The target was a LuxR-family bacterial regulatory protein from Enterobacterales.

Target sequence: MKPFYINNLPAYYRLFPKLSKREIEILSMSCAGLDRNEIAIELNISVHTVNNHFNNAVTKYELKSLCKLKALFYFVINESRANSADGLSE

Starting minibinder sequence: SRAEIAELADRGEAYARRMARRAREIHRELLRRVAGLSPEEIERLVRRVKRRLRPDERFVVALVYGVQ

Modelled complex:
Amino acid sequence: MKPFYINNLPAYYRLFPKLSKREIEILSMSCAGLDRNEIAIELNISVHTVNNHFNNAVTKYELKSLCKLKALFYFVINESRANSADGLSE
Amino acid sequence: SRAEIAELADRGEAYARRMARRAREIHRELLRRVAGLSPEEIERLVRRVKRRLRPDERFVVALVYGVQ
């Protein structure tokens, strides 16, 4: 079994409509703790390509840094899960 | 509210750094332990790890491993 399997990808498209599929994959992996080399290996692309995807994603959301984009990602996902979590969303 | 969003944006970097550190720790632990395990054994391991986590840490595991 592959240890890095992204579930609910269509849901993330709805939460982040500006991002491409590849950008969501890379951002999700980064937020899950993979470093850029690990992401590059997982997706069979260069680290340079990974960096370009991050830069594009940051630019699409008009943020100043990848850290801000990751903060947005964590915040949106946590808020979405809290709103749909048993007993907490009611 | 606009004020609440602005406050959360200001605090978001510190939160993101903490979550990234925790996610890296969880990721490294799982990589060490999943080697040689069957898919069923990996699922049980991930569930056990997830139960030890804070609620806001649990979605990190679900993002990649697909276990609730």

All structures and binding outcomes described here were computed, and none came from measurement.

Trial 1 introduced Ala9Asp+Phe59Val+Tyr65Gln into the starting binder, the current lead. Binder Ala9 had grazed target Lys68, Phe59 had rested against target Tyr74, Ile77, Asn78 and Arg81, and Tyr65 had touched target Pro3. Predicted affinity decreased. No reliable binding pose emerged, perhaps because valine was too small to cover the surface beneath the phenyl ring.

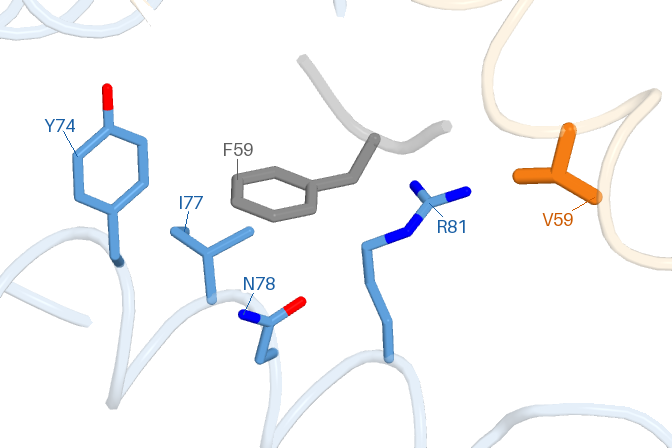
Phe59Val overlaid on the earlier pose, with the old side chain in gray, the new one in orange, and target Tyr74, Ile77, Asn78 and Arg81 in blue. Only one of the repeated predictions is pictured each time, with dashes for its possible hydrogen bonds; a bond that most other predictions lack is treated as absent in the text.

Trial 2 tested Arg24Gly+Tyr65Trp. In binder helix 1, Arg24 had hydrogen-bonded to the backbone of target Gly33 and formed salt bridges with target Asp35 and Glu38, while Tyr65 lay against target Pro3. The pair was predicted to destabilize the complex. The pose was uncertain, but glycine could not pair with the acidic residues and may also have loosened the helix.

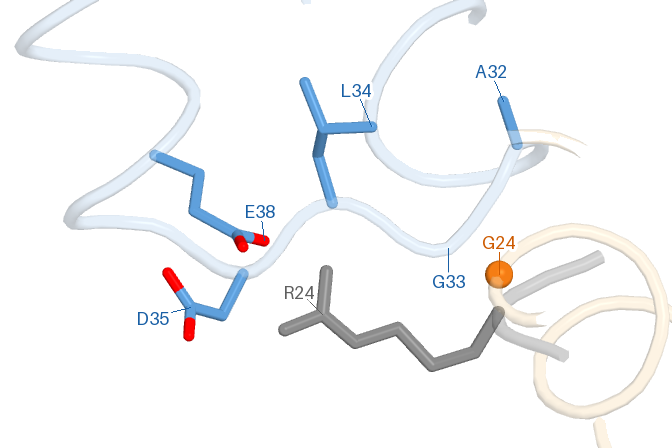
Arg24Gly beside target Gly33, Asp35 and Glu38.

Trial 3, Met19Ser+Ala20Ser+Phe59Ser, altered binder residues around target Tyr74. Met19 and Phe59 had pressed against that ring, whereas Ala20 only brushed it and target Lys70. Predicted affinity fell. The variant could not be placed with confidence, plausibly because small, polar serines removed the nonpolar cover around the tyrosine.

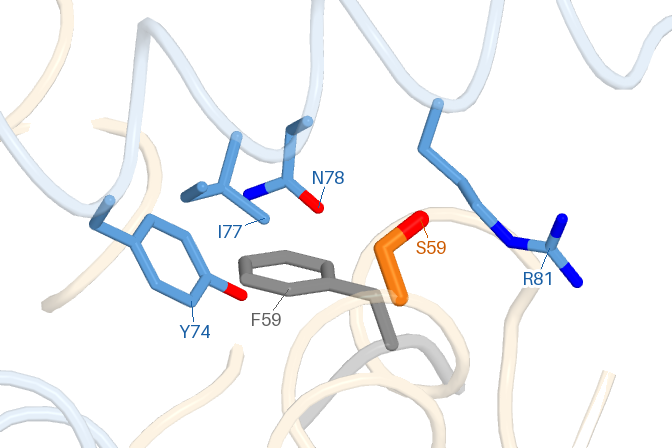
Phe59Ser facing target Tyr74, Ile77, Asn78 and Arg81.

Trial 4 combined Met19Gln+His27Arg+Val64Leu. Binder Met19 had contacted target Tyr74, and His27 had lain on target Gly33 and Leu34 while hydrogen-bonding to Glu38. Binder Val64 had touched target Phe4 and Ala32 and shared a backbone hydrogen bond with Tyr5. The set was predicted to destabilize the complex. Its contacts were unresolved; a polar amide beside target Tyr74 was one possible cost, although no mutation was isolated.

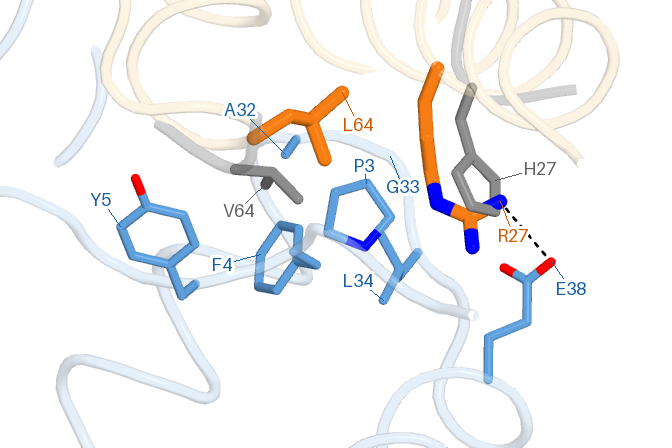
Val64Leu and His27Arg near target Phe4, Tyr5, Ala32, Leu34 and Glu38.

In trial 5, Ala9Asp+Ala20Met+Val60Phe replaced binder alanines that had lightly touched target Lys68 (Ala9) and Lys70 and Tyr74 (Ala20), plus a valine seated on target Ala32. Predicted affinity decreased. No dependable pose was obtained, and the larger side chains at 20 and 60 may have held the helices off the target.

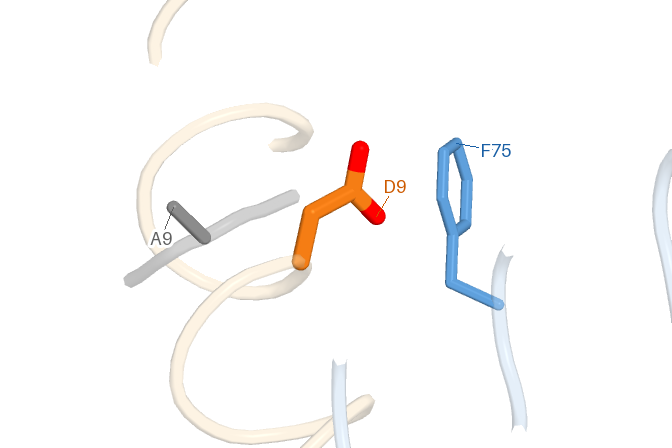
Ala9Asp overlaid on the earlier pose, with target Phe75.

Trial 6 made Ala16Phe+His27Arg. Binder Ala16 had fitted against target Ala71 and Tyr74, and His27 against target Gly33, Leu34 and Glu38. These mutations were predicted to destabilize the complex. The new arrangement was unclear, but a phenyl ring probably needed more room than the alanine site offered.

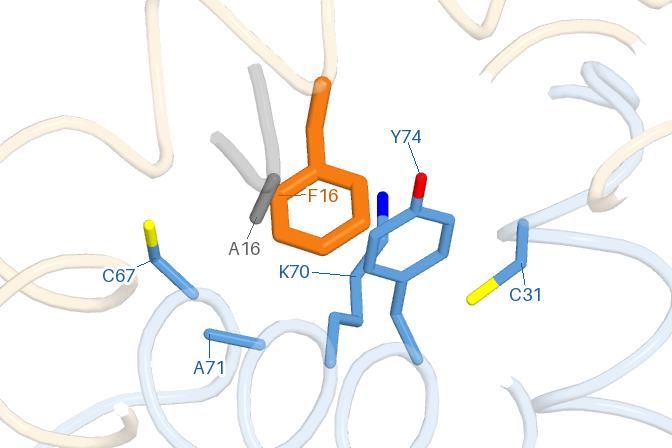
Ala16Phe among target Cys67, Lys70, Ala71 and Tyr74.

Trial 7, Glu13Asp+Ala23Gly, shortened binder Glu13, which had leaned on target Cys67 and Lys68, and Ala23, which had met target Ala32. Predicted affinity dropped. No pose was well defined. Glycine removed a contacting methyl group and generally favors helices less than alanine, either of which could have mattered.

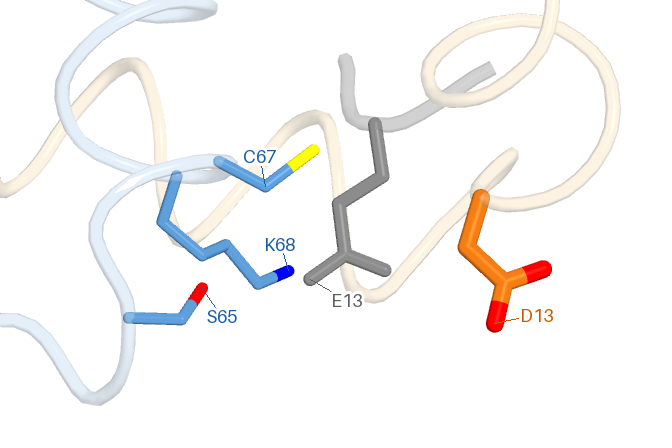
Glu13Asp overlaid on the earlier pose near target Ser65, Cys67 and Lys68.

Trial 8 examined Leu8Ile+Glu13Leu. Binder Leu8 had contacted target Phe75, and Glu13 target Cys67 and Lys68. The pair was predicted to destabilize the complex, so the starting design remained the current lead. No trustworthy contacts were available to explain this, although losing a negative charge near the lysine may have contributed.

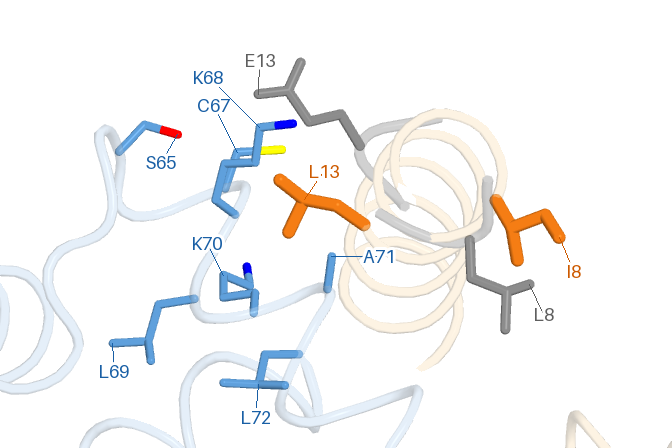
Glu13Leu and Leu8Ile overlaid on the earlier pose near target Cys67, Lys68 and Ala71.

Trial 9 made Leu63Ile+Val64Leu in binder helix 3. Leu63 had touched target Tyr12 and Phe73, and Val64 target Phe4, Ala32 and the Tyr5 backbone. Predicted affinity increased greatly, and the variant became the current lead. Ile63 now met target Ser28, Ala32 and Phe73. Leu64 lost the backbone hydrogen bond but reached target Leu34 as well as Phe4 and Ala32, and binder Phe59 gained contact with target Cys31. Together, the reshaped side chains probably fitted the nonpolar surface around target Ala32 more closely.

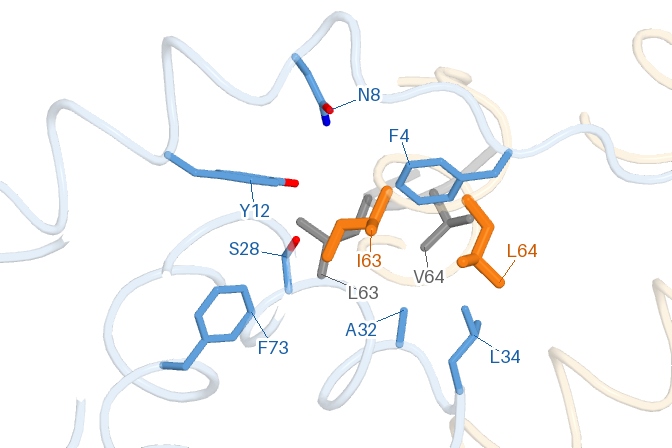
Leu63Ile and Val64Leu with target Phe4, Tyr12, Ser28, Ala32, Leu34 and Phe73.

Trial 10 added Ala9Trp+Arg58Glu to this lead. Binder Ala9 and Arg58 had made only glancing contact with target Lys68 and Arg81, respectively. The mutations were predicted to destabilize the complex severely. No reliable pose remained. The faint original contacts did not explain so large an effect, though the bulky tryptophan or the charge reversal might have disturbed the interface edge.

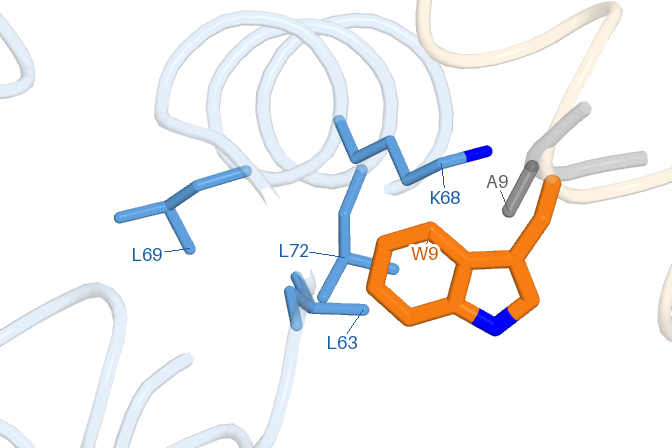
Ala9Trp overlaid on the earlier pose near target Leu63, Lys68, Leu69 and Leu72.

Trial 11 tested His27Arg+Phe59Arg+Leu64Val. Binder His27 had engaged target Gly33, Leu34 and Glu38; Phe59, target Cys31, Ala32, Tyr74 and Ile77; and Leu64, target Phe4, Ala32 and Leu34. Predicted affinity decreased sharply. The binder's position became uncertain, plausibly because Arg59 brought a charge into a largely nonpolar site while valine shortened the reach of position 64.

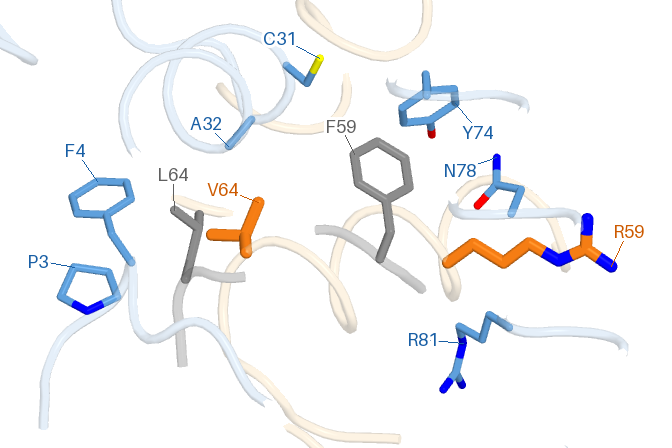
Phe59Arg and Leu64Val with target Phe4, Cys31, Ala32 and Tyr74.

Trial 12 combined Glu7Arg+His27Arg+Arg58His. Binder Glu7 had no consistent partner, His27 had touched target Gly33 and Leu34 and hydrogen-bonded to Glu38, and Arg58 had skimmed target Arg81. The set was predicted to stabilize the complex and was carried forward. Arg27 kept the packing and formed a salt bridge with target Glu38, while Arg7 and His58 made no lasting contact. Binder Ala20 settled onto target Tyr74, but Glu13 left target Cys67, and Arg24 lost its bonds to target Gly33 and Asp35. The new ion pair, or less repulsion near target Arg81, may have helped, but these mixed changes did not establish a cause.

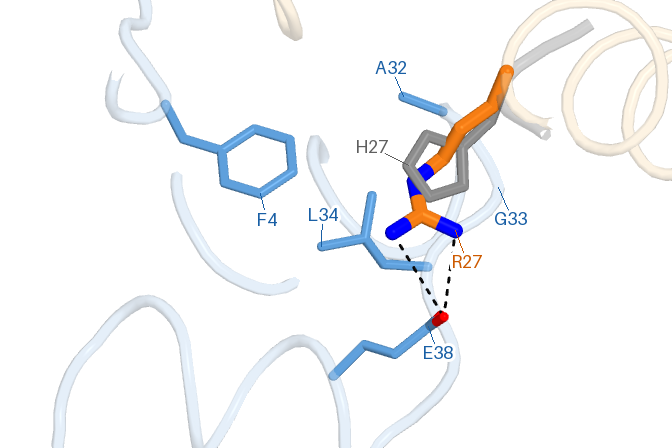
His27Arg beside target Gly33, Leu34 and Glu38.

Trial 13 applied Leu8Gly+Arg27His. Binder Leu8 had rested on target Phe75, and Arg27 had lain over target Gly33 and Leu34 while pairing with Glu38. Predicted affinity increased, making this the current lead. Gly8 had no persistent contact, and His27 again hydrogen-bonded to target Glu38. Binder Arg24 recovered its hydrogen bond to the target Gly33 backbone and salt bridges with Asp35 and Glu38. Histidine may have left Arg24 freer access to this acidic patch, although its effect was not separated from that of Leu8Gly.

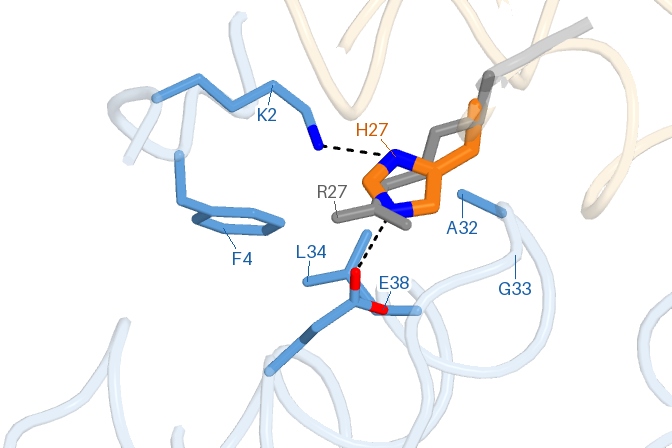
Arg27His beside target Gly33, Leu34 and Glu38.

In trial 14, Arg24Val+Phe59Leu replaced the binder arginine bonded to target Gly33, Asp35 and Glu38 and the ring lying on target Phe73, Tyr74 and Ile77. The pair was predicted to destabilize the complex strongly. No convincing pose was found. Valine could not form the salt bridges and leucine offered less surface, so both sites probably suffered.

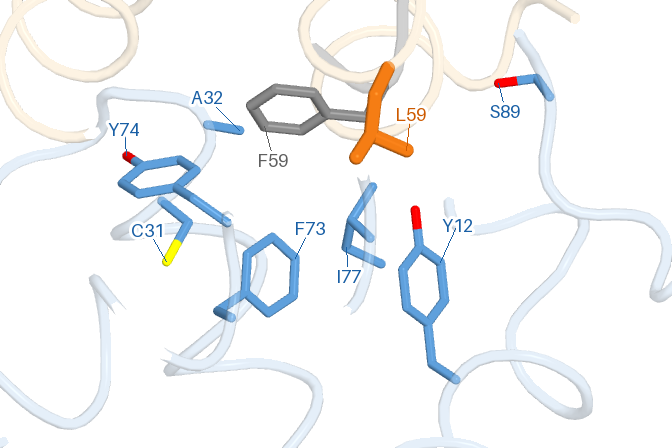
Phe59Leu overlaid on the earlier pose near target Phe73, Tyr74 and Ile77.

Trial 15 introduced Ala23Phe+Ile63Val. Binder Ala23 had abutted target Ala32, and Ile63 had contacted target Tyr12, Ser28 and Ala32. A large decrease in predicted affinity followed. The contacts could not be resolved, but phenylalanine may have crowded target Ala32 while valine left the adjoining space underfilled.

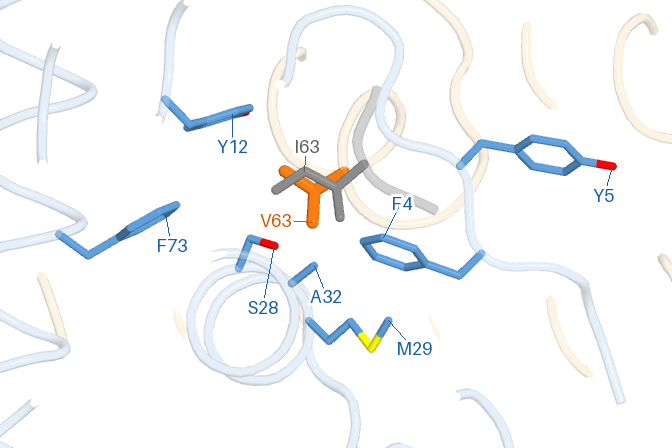
Ile63Val overlaid on the earlier pose near target Tyr12, Ser28 and Ala32.

Trial 16 made Phe59Leu+Leu64Ala. Binder Phe59 had covered target Phe73, Tyr74 and Ile77, and Leu64 target Ala32 and Leu34. Predicted affinity decreased. The binder shifted, with Leu59 on target Tyr74, Ile77 and Asn78 and Ala64 sharing a backbone hydrogen bond with target Tyr5. Binder Val34 reached target Pro3, while Ile63 left target Tyr12. The added contacts apparently did not compensate for the lost nonpolar packing.

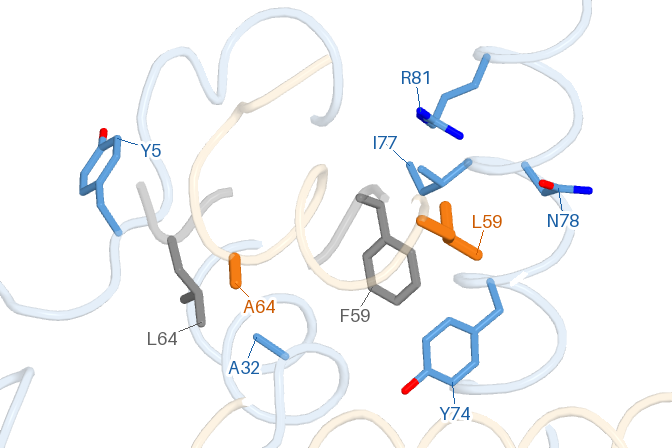
Phe59Leu and Leu64Ala with target Tyr5, Ala32, Tyr74, Ile77 and Asn78, the old binder overlaid on the new pose.

Trial 17 tested Leu64Ile+Gln68Arg. Binder Leu64 had sat against target Ala32 and Leu34, and the terminal Gln68 had grazed target Asn8. Predicted affinity was essentially unchanged, and the current lead was retained. Ile64 kept the same partners, suggesting that either isomer suited the site. Arg68 touched target Ser89 and hydrogen-bonded to its backbone, but a link between probably mobile chain ends may have added little.

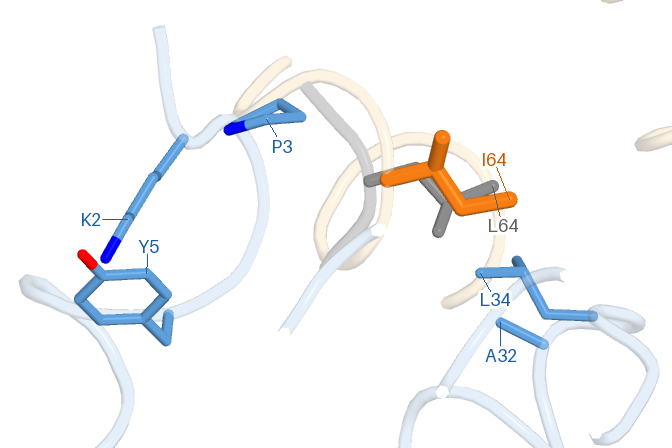
Leu64Ile beside target Ala32 and Leu34.

Trial 18, Pro55Tyr+Phe59Trp, enlarged binder Pro55, which had touched target Arg81, and Phe59, which had met target Phe73, Tyr74 and Ile77. The mutations were predicted to destabilize the complex greatly. The pose was poorly defined. Tryptophan may have been too large for the site, or replacing proline may have altered the local shape of helix 3.

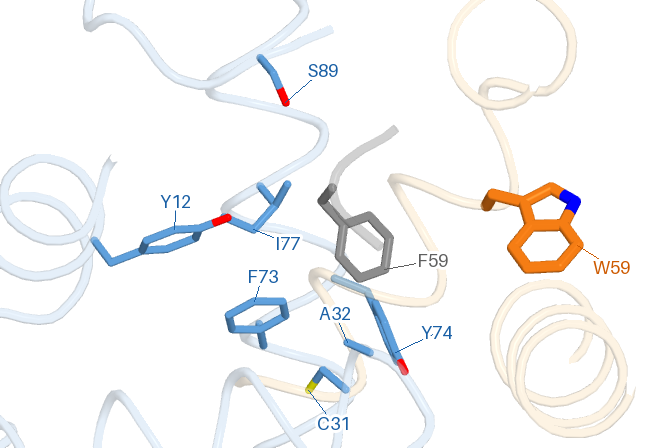
Phe59Trp overlaid on the earlier pose near target Phe73, Tyr74 and Ile77.

Trial 19 combined His58Arg+Val60Phe+Ile63Leu. Binder His58 had lacked a regular partner, Val60 had only brushed target Ala32, and Ile63 had nestled against target Tyr12, Ser28 and Ala32. Predicted affinity fell steeply. No reliable contacts could be assigned. Phe60, also present in trial 5, may have crowded the interface, and leucine may have fitted position 63 less well.

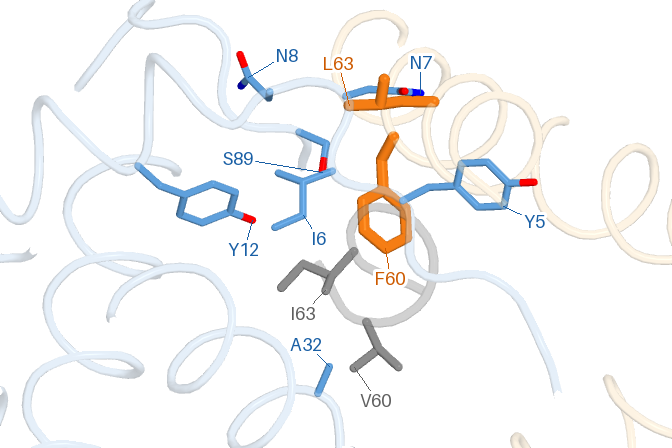
Ile63Leu and Val60Phe overlaid on the earlier pose near target Tyr5, Asn8, Tyr12 and Ala32.

The best design overall was the lead from trial 13. It carried Glu7Arg+Leu8Gly+Arg58His+Leu63Ile+Val64Leu relative to the start, with far higher predicted affinity and a confidently modelled interface.

Final binder sequence: SRAEIARGADRGEAYARRMARRAREIHRELLRRVAGLSPEEIERLVRRVKRRLRPDEHFVVAILYGVQ

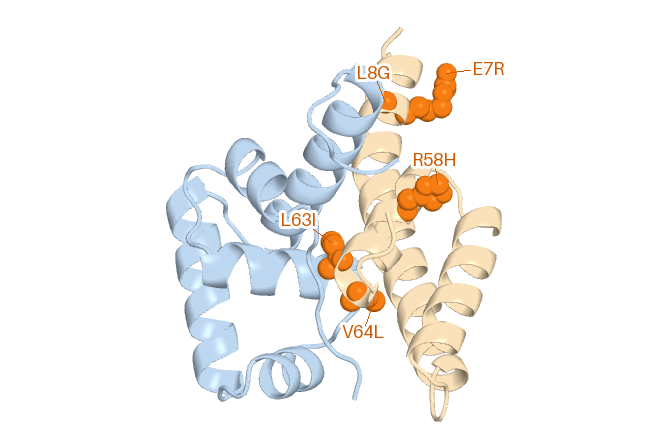
The final complex, with the target in pale blue, the binder in pale orange and side chains that differ from the start as orange spheres.

Taken together, the predictions favored a closely fitted nonpolar face on binder helix 3: phenylalanine at 59 against target Phe73, Tyr74 and Ile77, isoleucine at 63 against target Tyr12, Ser28 and Ala32, and leucine or isoleucine at 64 against target Ala32 and Leu34. On binder helix 1, they favored small alanines at 16, 20 and 23, facing target Ala71, Tyr74 and Ala32, with binder Tyr15 and Met19 also covering that tyrosine. Binder Arg24 supplied the positive charge for target Asp35 and Glu38, supported by a hydrogen-bonding residue at 27, where histidine was retained and arginine appeared tolerable.

Because every trial changed several residues, these individual preferences remained inferences. The predictions disfavored variants with bulky aromatics at binder positions 16, 23 or 60, polar replacements for Met19, loss of Arg24, shorter side chains at 63 or 64, or any of the smaller, larger or charged substitutes tried for Phe59.